The binder covered a patch of short strands and their connecting loops on the DUF4115 domain-containing protein of a Planctomycetota bacterium. This surface was rich in proline, glycine and threonine, with exposed phenylalanines and several basic side chains. The binder was an antibody Fv, with heavy (HC) and light (LC) variable domains, each numbered sequentially. All structures were predicted, and the binding outcomes came from computed assessments of their interfaces rather than from measurement.

Target: MTPSLDPPIRAPSTVMEGGTLVVETAAGVKEVTIAIPGGGTRRVRVSNGRAEFLLPPGVRGGTPIFVGDGTKPVPFTTTVMVVGSP

Starting binder: VH: QVQLVQSGAEVKKPGASVKVSCKASGYISDKDFIVWVRQAPGQGLEWMGDLFLGSGITFYSENFKGRVTMTRDTSTSTVYMELSSLRSEDTAVYYCARREQLRTYLEHWGQGTLVTVSS VL: DIQMTQSPSSLSASVGDRVTITCQASQDIDDFISWYQQKPGKAPKLLIYYGKYLQDGVPSRFSGSGSGQDYTLTISSLQPEDFATYYCLQSRSYSRTFGQGTKLEIK

Modelled complex:
Amino acid sequence: MTPSLDPPIRAPSTVMEGGTLVVETAAGVKEVTIAIPGGGTRRVRVSNGRAEFLLPPGVRGGTPIFVGDGTKPVPFTTTVMVVGSP
Amino acid sequence: QVQLVQSGAEVKKPGASVKVSCKASGYISDKDFIVWVRQAPGQGLEWMGDLFLGSGITFYSENFKGRVTMTRDTSTSTVYMELSSLRSEDTAVYYCARREQLRTYLEHWGQGTLVTVSS
Amino acid sequence: DIQMTQSPSSLSASVGDRVTITCQASQDIDDFISWYQQKPGKAPKLLIYYGKYLQDGVPSRFSGSGSGQDYTLTISSLQPEDFATYYCLQSRSYSRTFGQGTKLEIK
Repeated sequence: MTPSLDPPIRAPSTVMEGGTLVVETAAGVKEVTIAIPGGGTRRVRVSNGRAEFLLPPGVRGGTPIFVGDGTKPVPFTTTVMVVGSP
Repeated sequence: QVQLVQSGAEVKKPGASVKVSCKASGYISDKDFIVWVRQAPGQGLEWMGDLFLGSGITFYSENFKGRVTMTRDTSTSTVYMELSSLRSEDTAVYYCARREQLRTYLEHWGQGTLVTVSS
Repeated sequence: DIQMTQSPSSLSASVGDRVTITCQASQDIDDFISWYQQKPGKAPKLLIYYGKYLQDGVPSRFSGSGSGQDYTLTISSLQPEDFATYYCLQSRSYSRTFGQGTKLEIK
């Protein structure tokens, strides 16, 4: 049985404007940090290995969202690009 | 090793526009931002806006929305800030700074560009 | 917008003194605060990020503390090169705001 080697967080590479970003987390991660240029920085609590975040209005396609595992001073970070509706 | 070099001082009349350049050298990522901050004589620092190097998307302070435009030229690693409809109170030193990805603090700063708006 | 009230606006102190500078945010900023030193004619220099983490190359006499709405920059033993103006910056919101600054003069 190969153990699941998980990074602290996983997120999709993209999210649609107005969509919900779902971040999956390893055990022990209690919150994630979400930095939205133009939308501020916030902490989102993890429930059942997931953090869900509805993008606020005005987060346009081409915006990078940075998601961190909340560790300081150097968190594990992944990037989600916002894409516009077709 | 990151260096931000800004264009030289400018003197403008009220109602004109000014375009300040900020050329980055050294290790700069398309995941970084260039941030513009100004400082009027004898006063504090004021955030103007951010430009994301990867896509060129911009985020402006409401105090400058409608008068500020930030653009990039990826071939020369240069970002531009243009401020229009200048007034005497726009006299300030204009700084560019680099902001890395998730980091929300301003790690590297350009030398500043004095813009004087004479009535 | 989140207002940052920085105090004092100026102070004079002697070499070796312990100096504290405070910033109060109009709402909880969750440690999204950074501190800058600016000398006349120079760009600001980052000292402290995320409330308490010392930037590389900054002397250990500088420290940051606080939480919620109330944050402090401390210089434990003032040196002649610490003459400068100090600014806090909140980055909890998109509309970043600086404190109005503290001018530190060395006697």

At the start, the HC lay across the target's Pro37, the stretch from Arg60 to Phe66, and Thr77 and Met81. The LC reached target residues Pro37 to Gly39, Thr41, Arg43, Lys72 and Pro73. Each mutant carried one replacement and was compared with the running best, initially this design.

## Mutant 1: LC R92L

With LC R92L, computed binding went up. In CDR-L3, Arg92 had made a backbone-to-backbone hydrogen bond with the target's Thr41, plus another bond to that residue's backbone. Leucine kept only the first, so the arginine side chain appeared dispensable. Removing a positive charge near the target's Arg42 and Arg43 may have helped. This mutant became the running best.

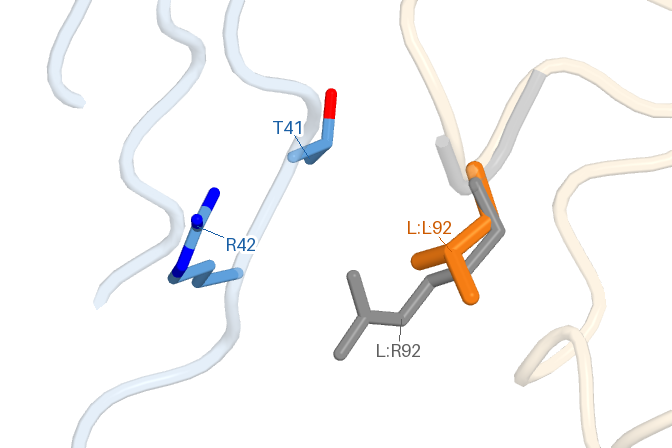
LC R92L beside target Thr41 and Arg42, with the old side chain gray, the new one orange and target residues blue. Dashes in these pictures mark polar contacts in a single prediction; the text counts only contacts that most of the models share.

## Mutant 2: HC F52L

HC F52L scored far below the running best. Phe52, in CDR-H2, had rested against the target's Pro64, and the leucine mutant could not be placed reliably on the target. Aromatic faces stack well on proline rings, and leucine, although hydrophobic, probably could not supply that flat surface.

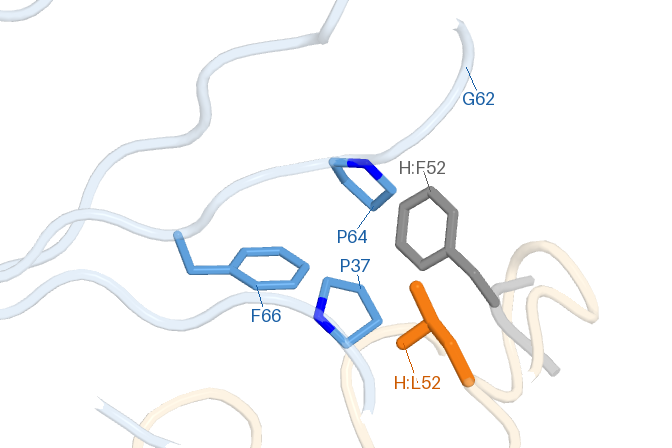
HC F52L with target Pro37, Gly62, Pro64 and Phe66.

## Mutant 3: HC F59T

HC F59T was computed to be strongly unfavorable. This CDR-H2 phenylalanine had covered the target's Pro37 and Gly38, and with threonine the binding arrangement became uncertain. Glycine leaves the backbone open for a ring to lie against, and a short polar side chain would probably leave that turn uncovered.

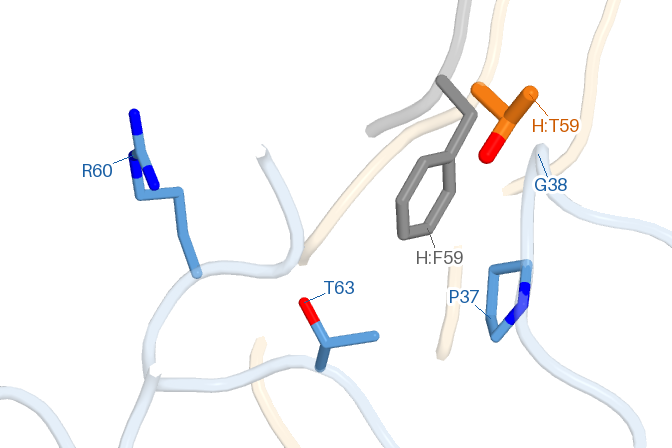
HC F59T with target Pro37, Gly38, Arg60 and Thr63.

## Mutant 4: LC D30S

Computed binding dropped sharply with LC D30S. Asp30 of CDR-L1 had engaged the target's Arg43 through a salt bridge, a backbone hydrogen bond and packing. The serine mutant gave no dependable model of the complex. Serine can form hydrogen bonds but has no charge, which suggested that the ion pair mattered.

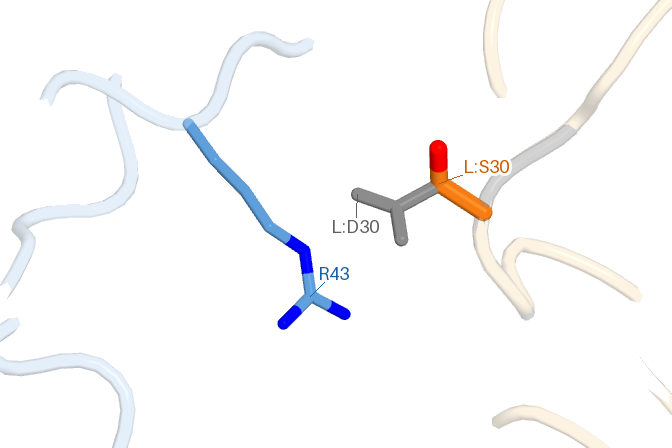
LC D30S with target Arg43, the mutant laid onto the earlier design's pose.

## Mutant 5: HC I57L

The HC I57L mutant was predicted to bind worse. Ile57, in CDR-H2, had fitted against the target's Arg60, Gly62 and Thr63, whereas the mutant's position on the target was unresolved. Leucine has the same size and similar hydrophobicity but branches one carbon farther out, so side-chain shape seemed to count here.

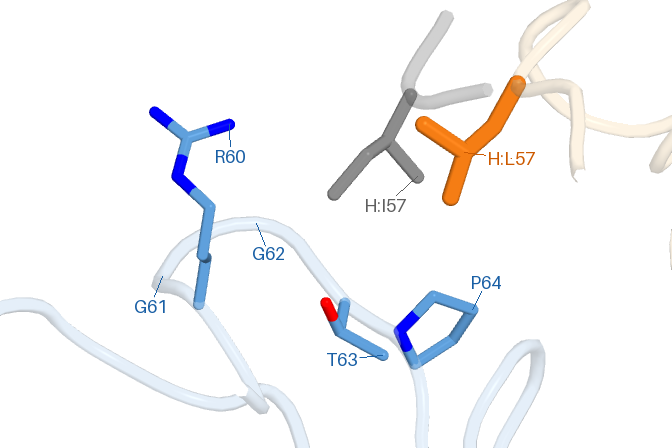
HC I57L against the target stretch from Arg60 to Pro64.

## Mutant 6: HC I57E

HC I57E scored well below the running best, a large loss. Glutamate could in principle have paired with the target's Arg60, but no convincing complex emerged. Isoleucine's packing against Arg60, Gly62 and Thr63 suggested a site that needed nonpolar cover, where a carboxylate would be costly to strip of water.

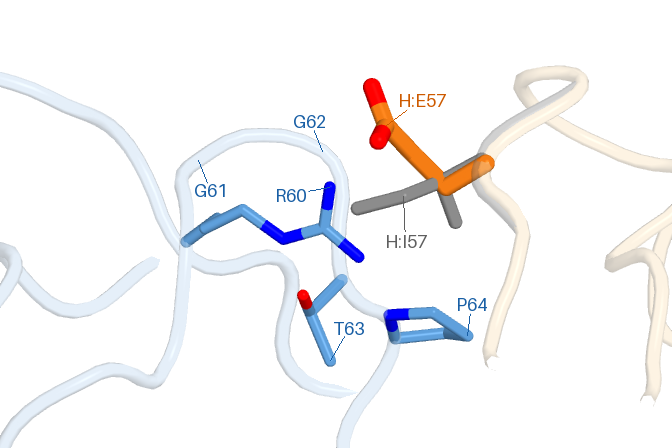
HC I57E with target Arg60 to Pro64, the mutant laid onto the earlier design's pose.

## Mutant 7: LC Y49R

LC Y49R left computed binding essentially unchanged. The framework residue Tyr49 had leaned on the target's Pro73, which arginine only grazed. Meanwhile, LC Tyr50 picked up contact with the target's Lys72, perhaps offsetting the loss. With no clear gain, the running best kept Tyr49.

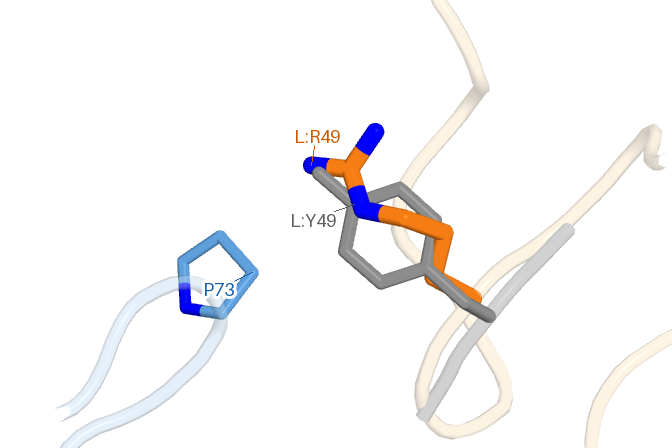
LC Y49R near target Pro73, the old binder laid onto the new pose.

## Mutant 8: LC Y53K

For LC Y53K, the prediction was much worse binding. Tyr53 of CDR-L2 had lain against the target's Lys72 and Pro73, and the lysine mutant had no well-defined placement. The replacement removed a ring from the proline and put a positive charge near Lys72; either could have been responsible.

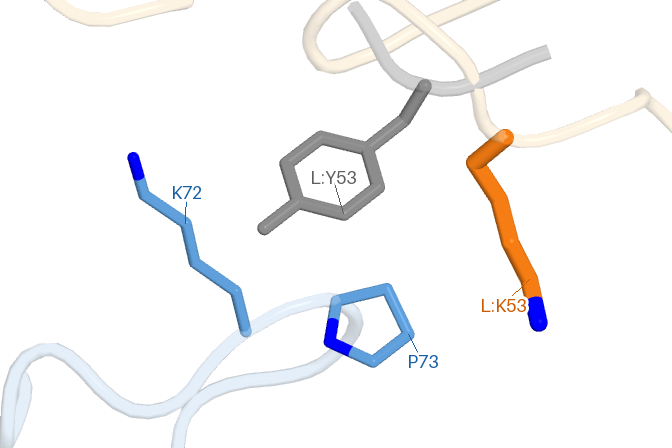
LC Y53K with target Lys72 and Pro73.

## Mutant 9: HC K31S

Computed binding went down with HC K31S. Lys31, in CDR-H1, had only brushed the target's Phe66 and Thr79, yet the serine mutant could not be modelled on the target with confidence. Such faint contacts did not explain the loss.

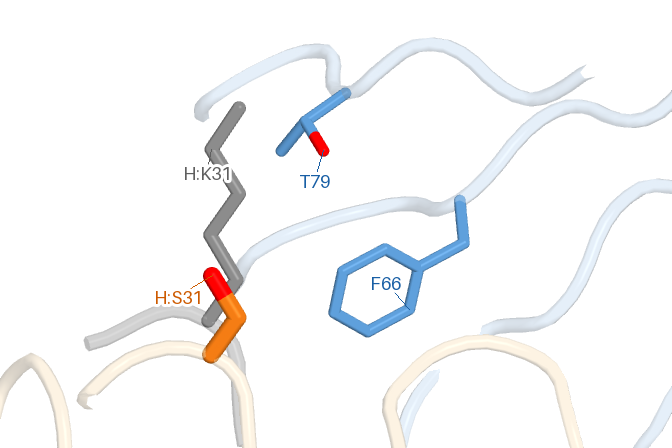
HC K31S near target Phe66 and Thr79.

## Mutant 10: HC I57T

HC I57T was computed to be highly unfavorable. Threonine retained isoleucine's branch at the beta carbon, but it was shorter and more polar. No trustworthy arrangement replaced the packing on the target's Arg60, Gly62 and Thr63. Together with leucine and glutamate, this suggested that the site needed both isoleucine's shape and its nonpolar bulk.

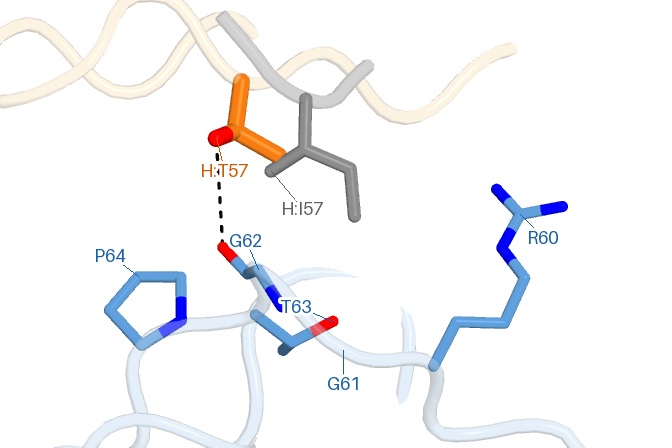
HC I57T beside the target segment from Arg60 to Pro64.

## Mutant 11: HC F59E

HC F59E sent computed binding steeply down. The ring over the target's Pro37 and Gly38 was gone, and the complex was again poorly defined. Neither threonine nor glutamate had substituted for phenylalanine, consistent with this turn preferring a broad nonpolar face.

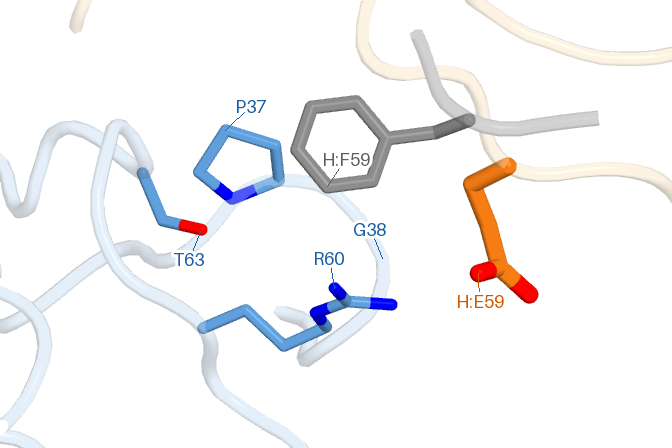
HC F59E with target Pro37, Gly38, Arg60 and Thr63.

## Mutant 12: LC S93D

The LC S93D mutant was predicted to bind far better. Serine and aspartate at this CDR-L3 position both made only marginal contact with the target's Gly40, so local contacts did not account for the gain. Elsewhere, HC Leu102 gained packing on the target's Phe76 and Thr78, and LC Asp30 formed a salt bridge with Lys72.

In exchange, HC Gln101 left the target's Phe66, LC Phe32 left Thr41, and LC Leu92 lost its backbone-to-backbone bond with Thr41. The added negative charge may have suited this basic surface and encouraged the Fv to settle differently. The new running best carried LC R92L+S93D.

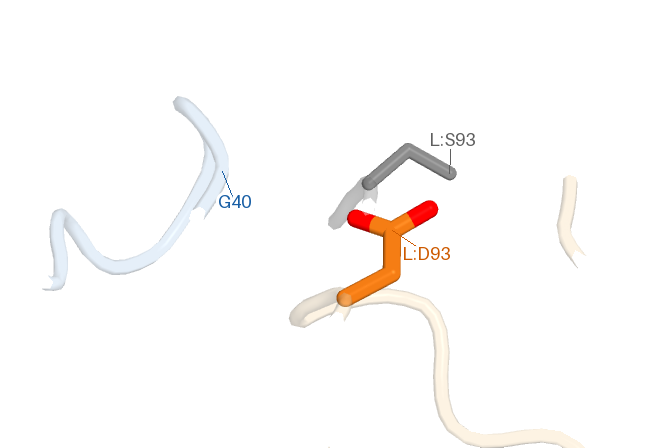
LC S93D near target Gly40.

## Mutant 13: HC F52V

HC F52V fell far below the new running best in computed binding. Phe52 had spanned the target's Pro64 and Met81, while the valine mutant yielded no reliable placement. As with leucine, a smaller aliphatic side chain seemed unable to match the ring's reach and flat face.

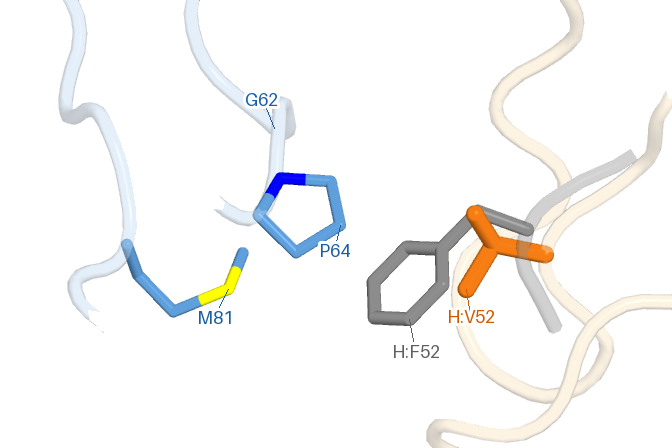
HC F52V with target Gly62, Pro64 and Met81, the mutant laid onto the earlier design's pose.

## Mutant 14: HC K31D

With HC K31D, predicted binding became much worse. Lys31 had no persistent target contact in the running best, whereas aspartate packed on and hydrogen-bonded to the target's Thr79. HC Phe52 and Gln101 also gained contact with Phe66, and Gln101 bonded to Thr77.

However, HC Phe33 lost the target's Pro64, and HC Leu102 lost Phe76 and Thr78. The new contacts apparently did not repay that packing. Since serine had also done worse, lysine may have helped indirectly.

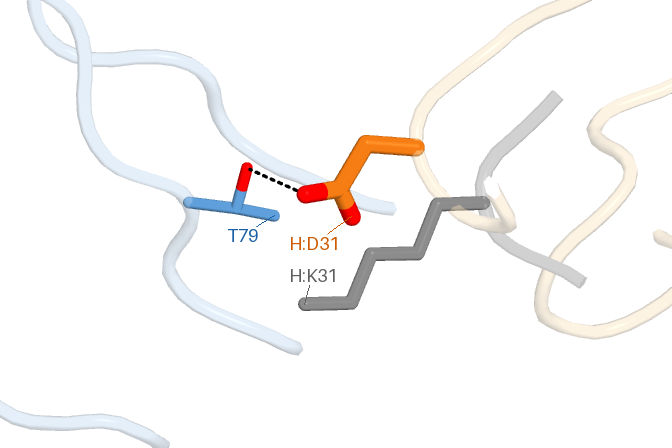
HC K31D beside target Thr79.

## Mutant 15: LC F32Y

LC F32Y scored about level with the running best. Both rings at this CDR-L1 position nestled against the target's Lys72, Pro75 and Phe76, so the added hydroxyl appeared to be tolerated without benefit. HC Leu102 lost contact with the target's Thr78, LC Asp31 with Lys72, and LC Tyr94 with Pro37, at little net predicted cost. Phe32 stayed.

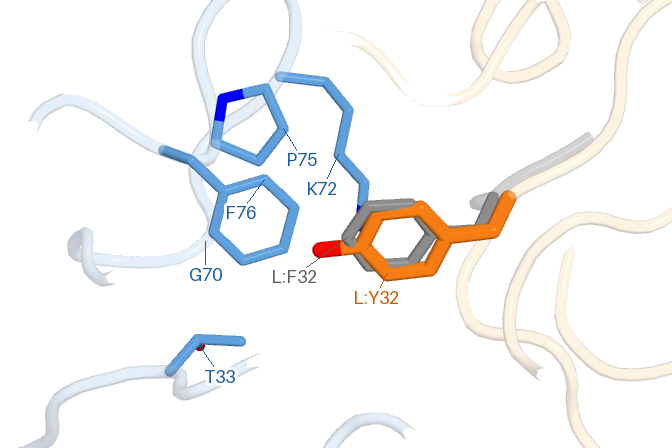
LC F32Y with target Thr33, Gly70, Lys72, Pro75 and Phe76.

## Mutant 16: HC R99F

HC R99F was computed to be unfavorable. Arg99 of CDR-H3 had packed against the target's Phe66, but phenylalanine made no lasting target contact. HC Leu102 also came away from Phe66 and Thr78, and LC Asp30 lost its backbone bond to Lys72.

The gains did not compensate: LC Asp31 formed a salt bridge with the target's Lys72, LC Phe32 reached Thr41, and LC Tyr94 reached Ile36. Arginine's long, flexible side chain may have met Phe66 where a rigid ring could not.

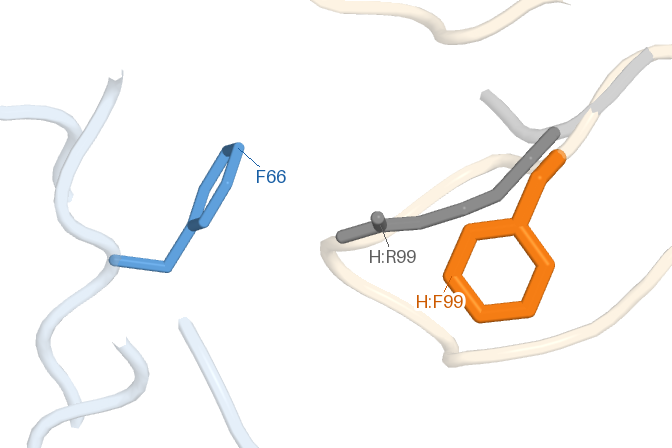
HC R99F with target Phe66.

## Mutant 17: HC L102I

Computed binding went down by a wide margin with HC L102I. In CDR-H3, leucine had contacted the target's Phe66, Phe76, Thr77 and Thr78. Isoleucine kept Phe66 and Thr77 but traded the others for Ala35. HC Lys31 gained contact with Thr79, and HC Gln101 with Phe66.

On the LC, Asp30 lost both its salt bridge and its backbone bond to the target's Lys72, and Asp31 lost contact with it too. Moving the branch toward the backbone may have shifted the seating of the whole Fv.

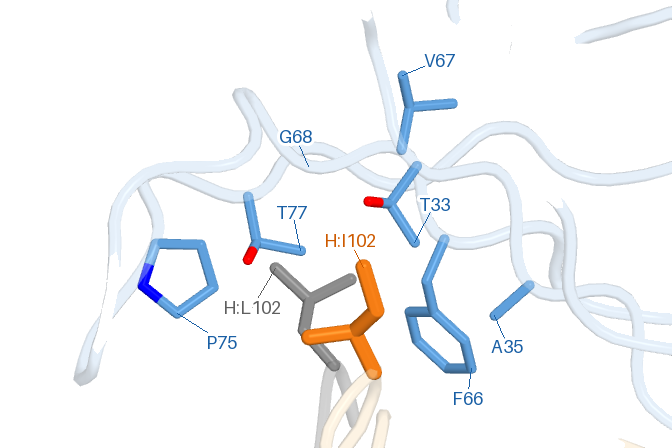
HC L102I with target Ala35, Phe66, Thr77 and nearby residues, the old binder laid onto the new pose.

## What this target wants from a binder

The best design overall was mutant 12, carrying LC R92L+S93D. It was predicted to bind far better than the starting design, with a confidently modelled interface.

Final binder: VH: QVQLVQSGAEVKKPGASVKVSCKASGYISDKDFIVWVRQAPGQGLEWMGDLFLGSGITFYSENFKGRVTMTRDTSTSTVYMELSSLRSEDTAVYYCARREQLRTYLEHWGQGTLVTVSS VL: DIQMTQSPSSLSASVGDRVTITCQASQDIDDFISWYQQKPGKAPKLLIYYGKYLQDGVPSRFSGSGSGQDYTLTISSLQPEDFATYYCLQSLDYSRTFGQGTKLEIK

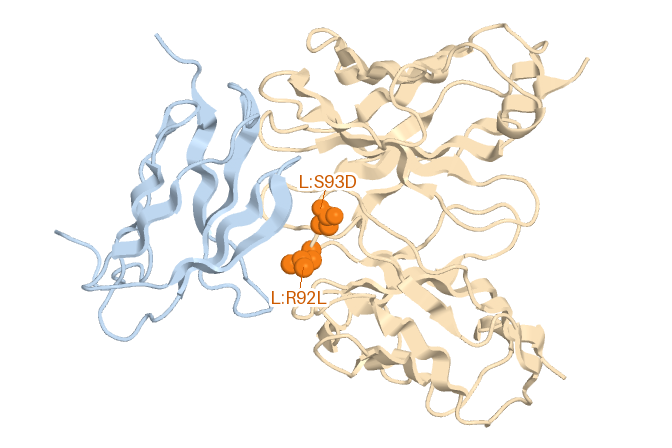
The final complex, with the target pale blue, the binder pale orange and side chains that differ from the start as orange spheres.

The predictions favored aromatic rings against the target's prolines: HC Phe52 on Pro64 and Met81, HC Phe59 on Pro37 and Gly38, and LC Tyr53 on Lys72 and Pro73. Either phenylalanine or tyrosine served at LC position 32, while the ring at LC position 49 could give way to arginine. HC Phe33 and LC Tyr94 also covered Pro37, but neither was varied.

Aliphatic positions were selective about shape, with isoleucine favored at HC 57, against the target's Gly62 and Thr63, and leucine at HC 102, between Phe66 and the Phe76 to Thr78 stretch. On the LC, the predictions favored Asp30 pairing with the target's Arg43 and Lys72, leucine over arginine at 92, and aspartate at 93. That preference for acidity did not extend to HC positions 31, 57 or 59, and the basic HC Lys31 and Arg99 outperformed their replacements.

The changes to avoid, by these predictions, were shrinking the CDR-H2 rings, exchanging leucine and isoleucine at the close-fitting sites, neutralizing LC Asp30, placing lysine at LC 53, and accepting new polar contacts at the expense of the packing around HC Leu102.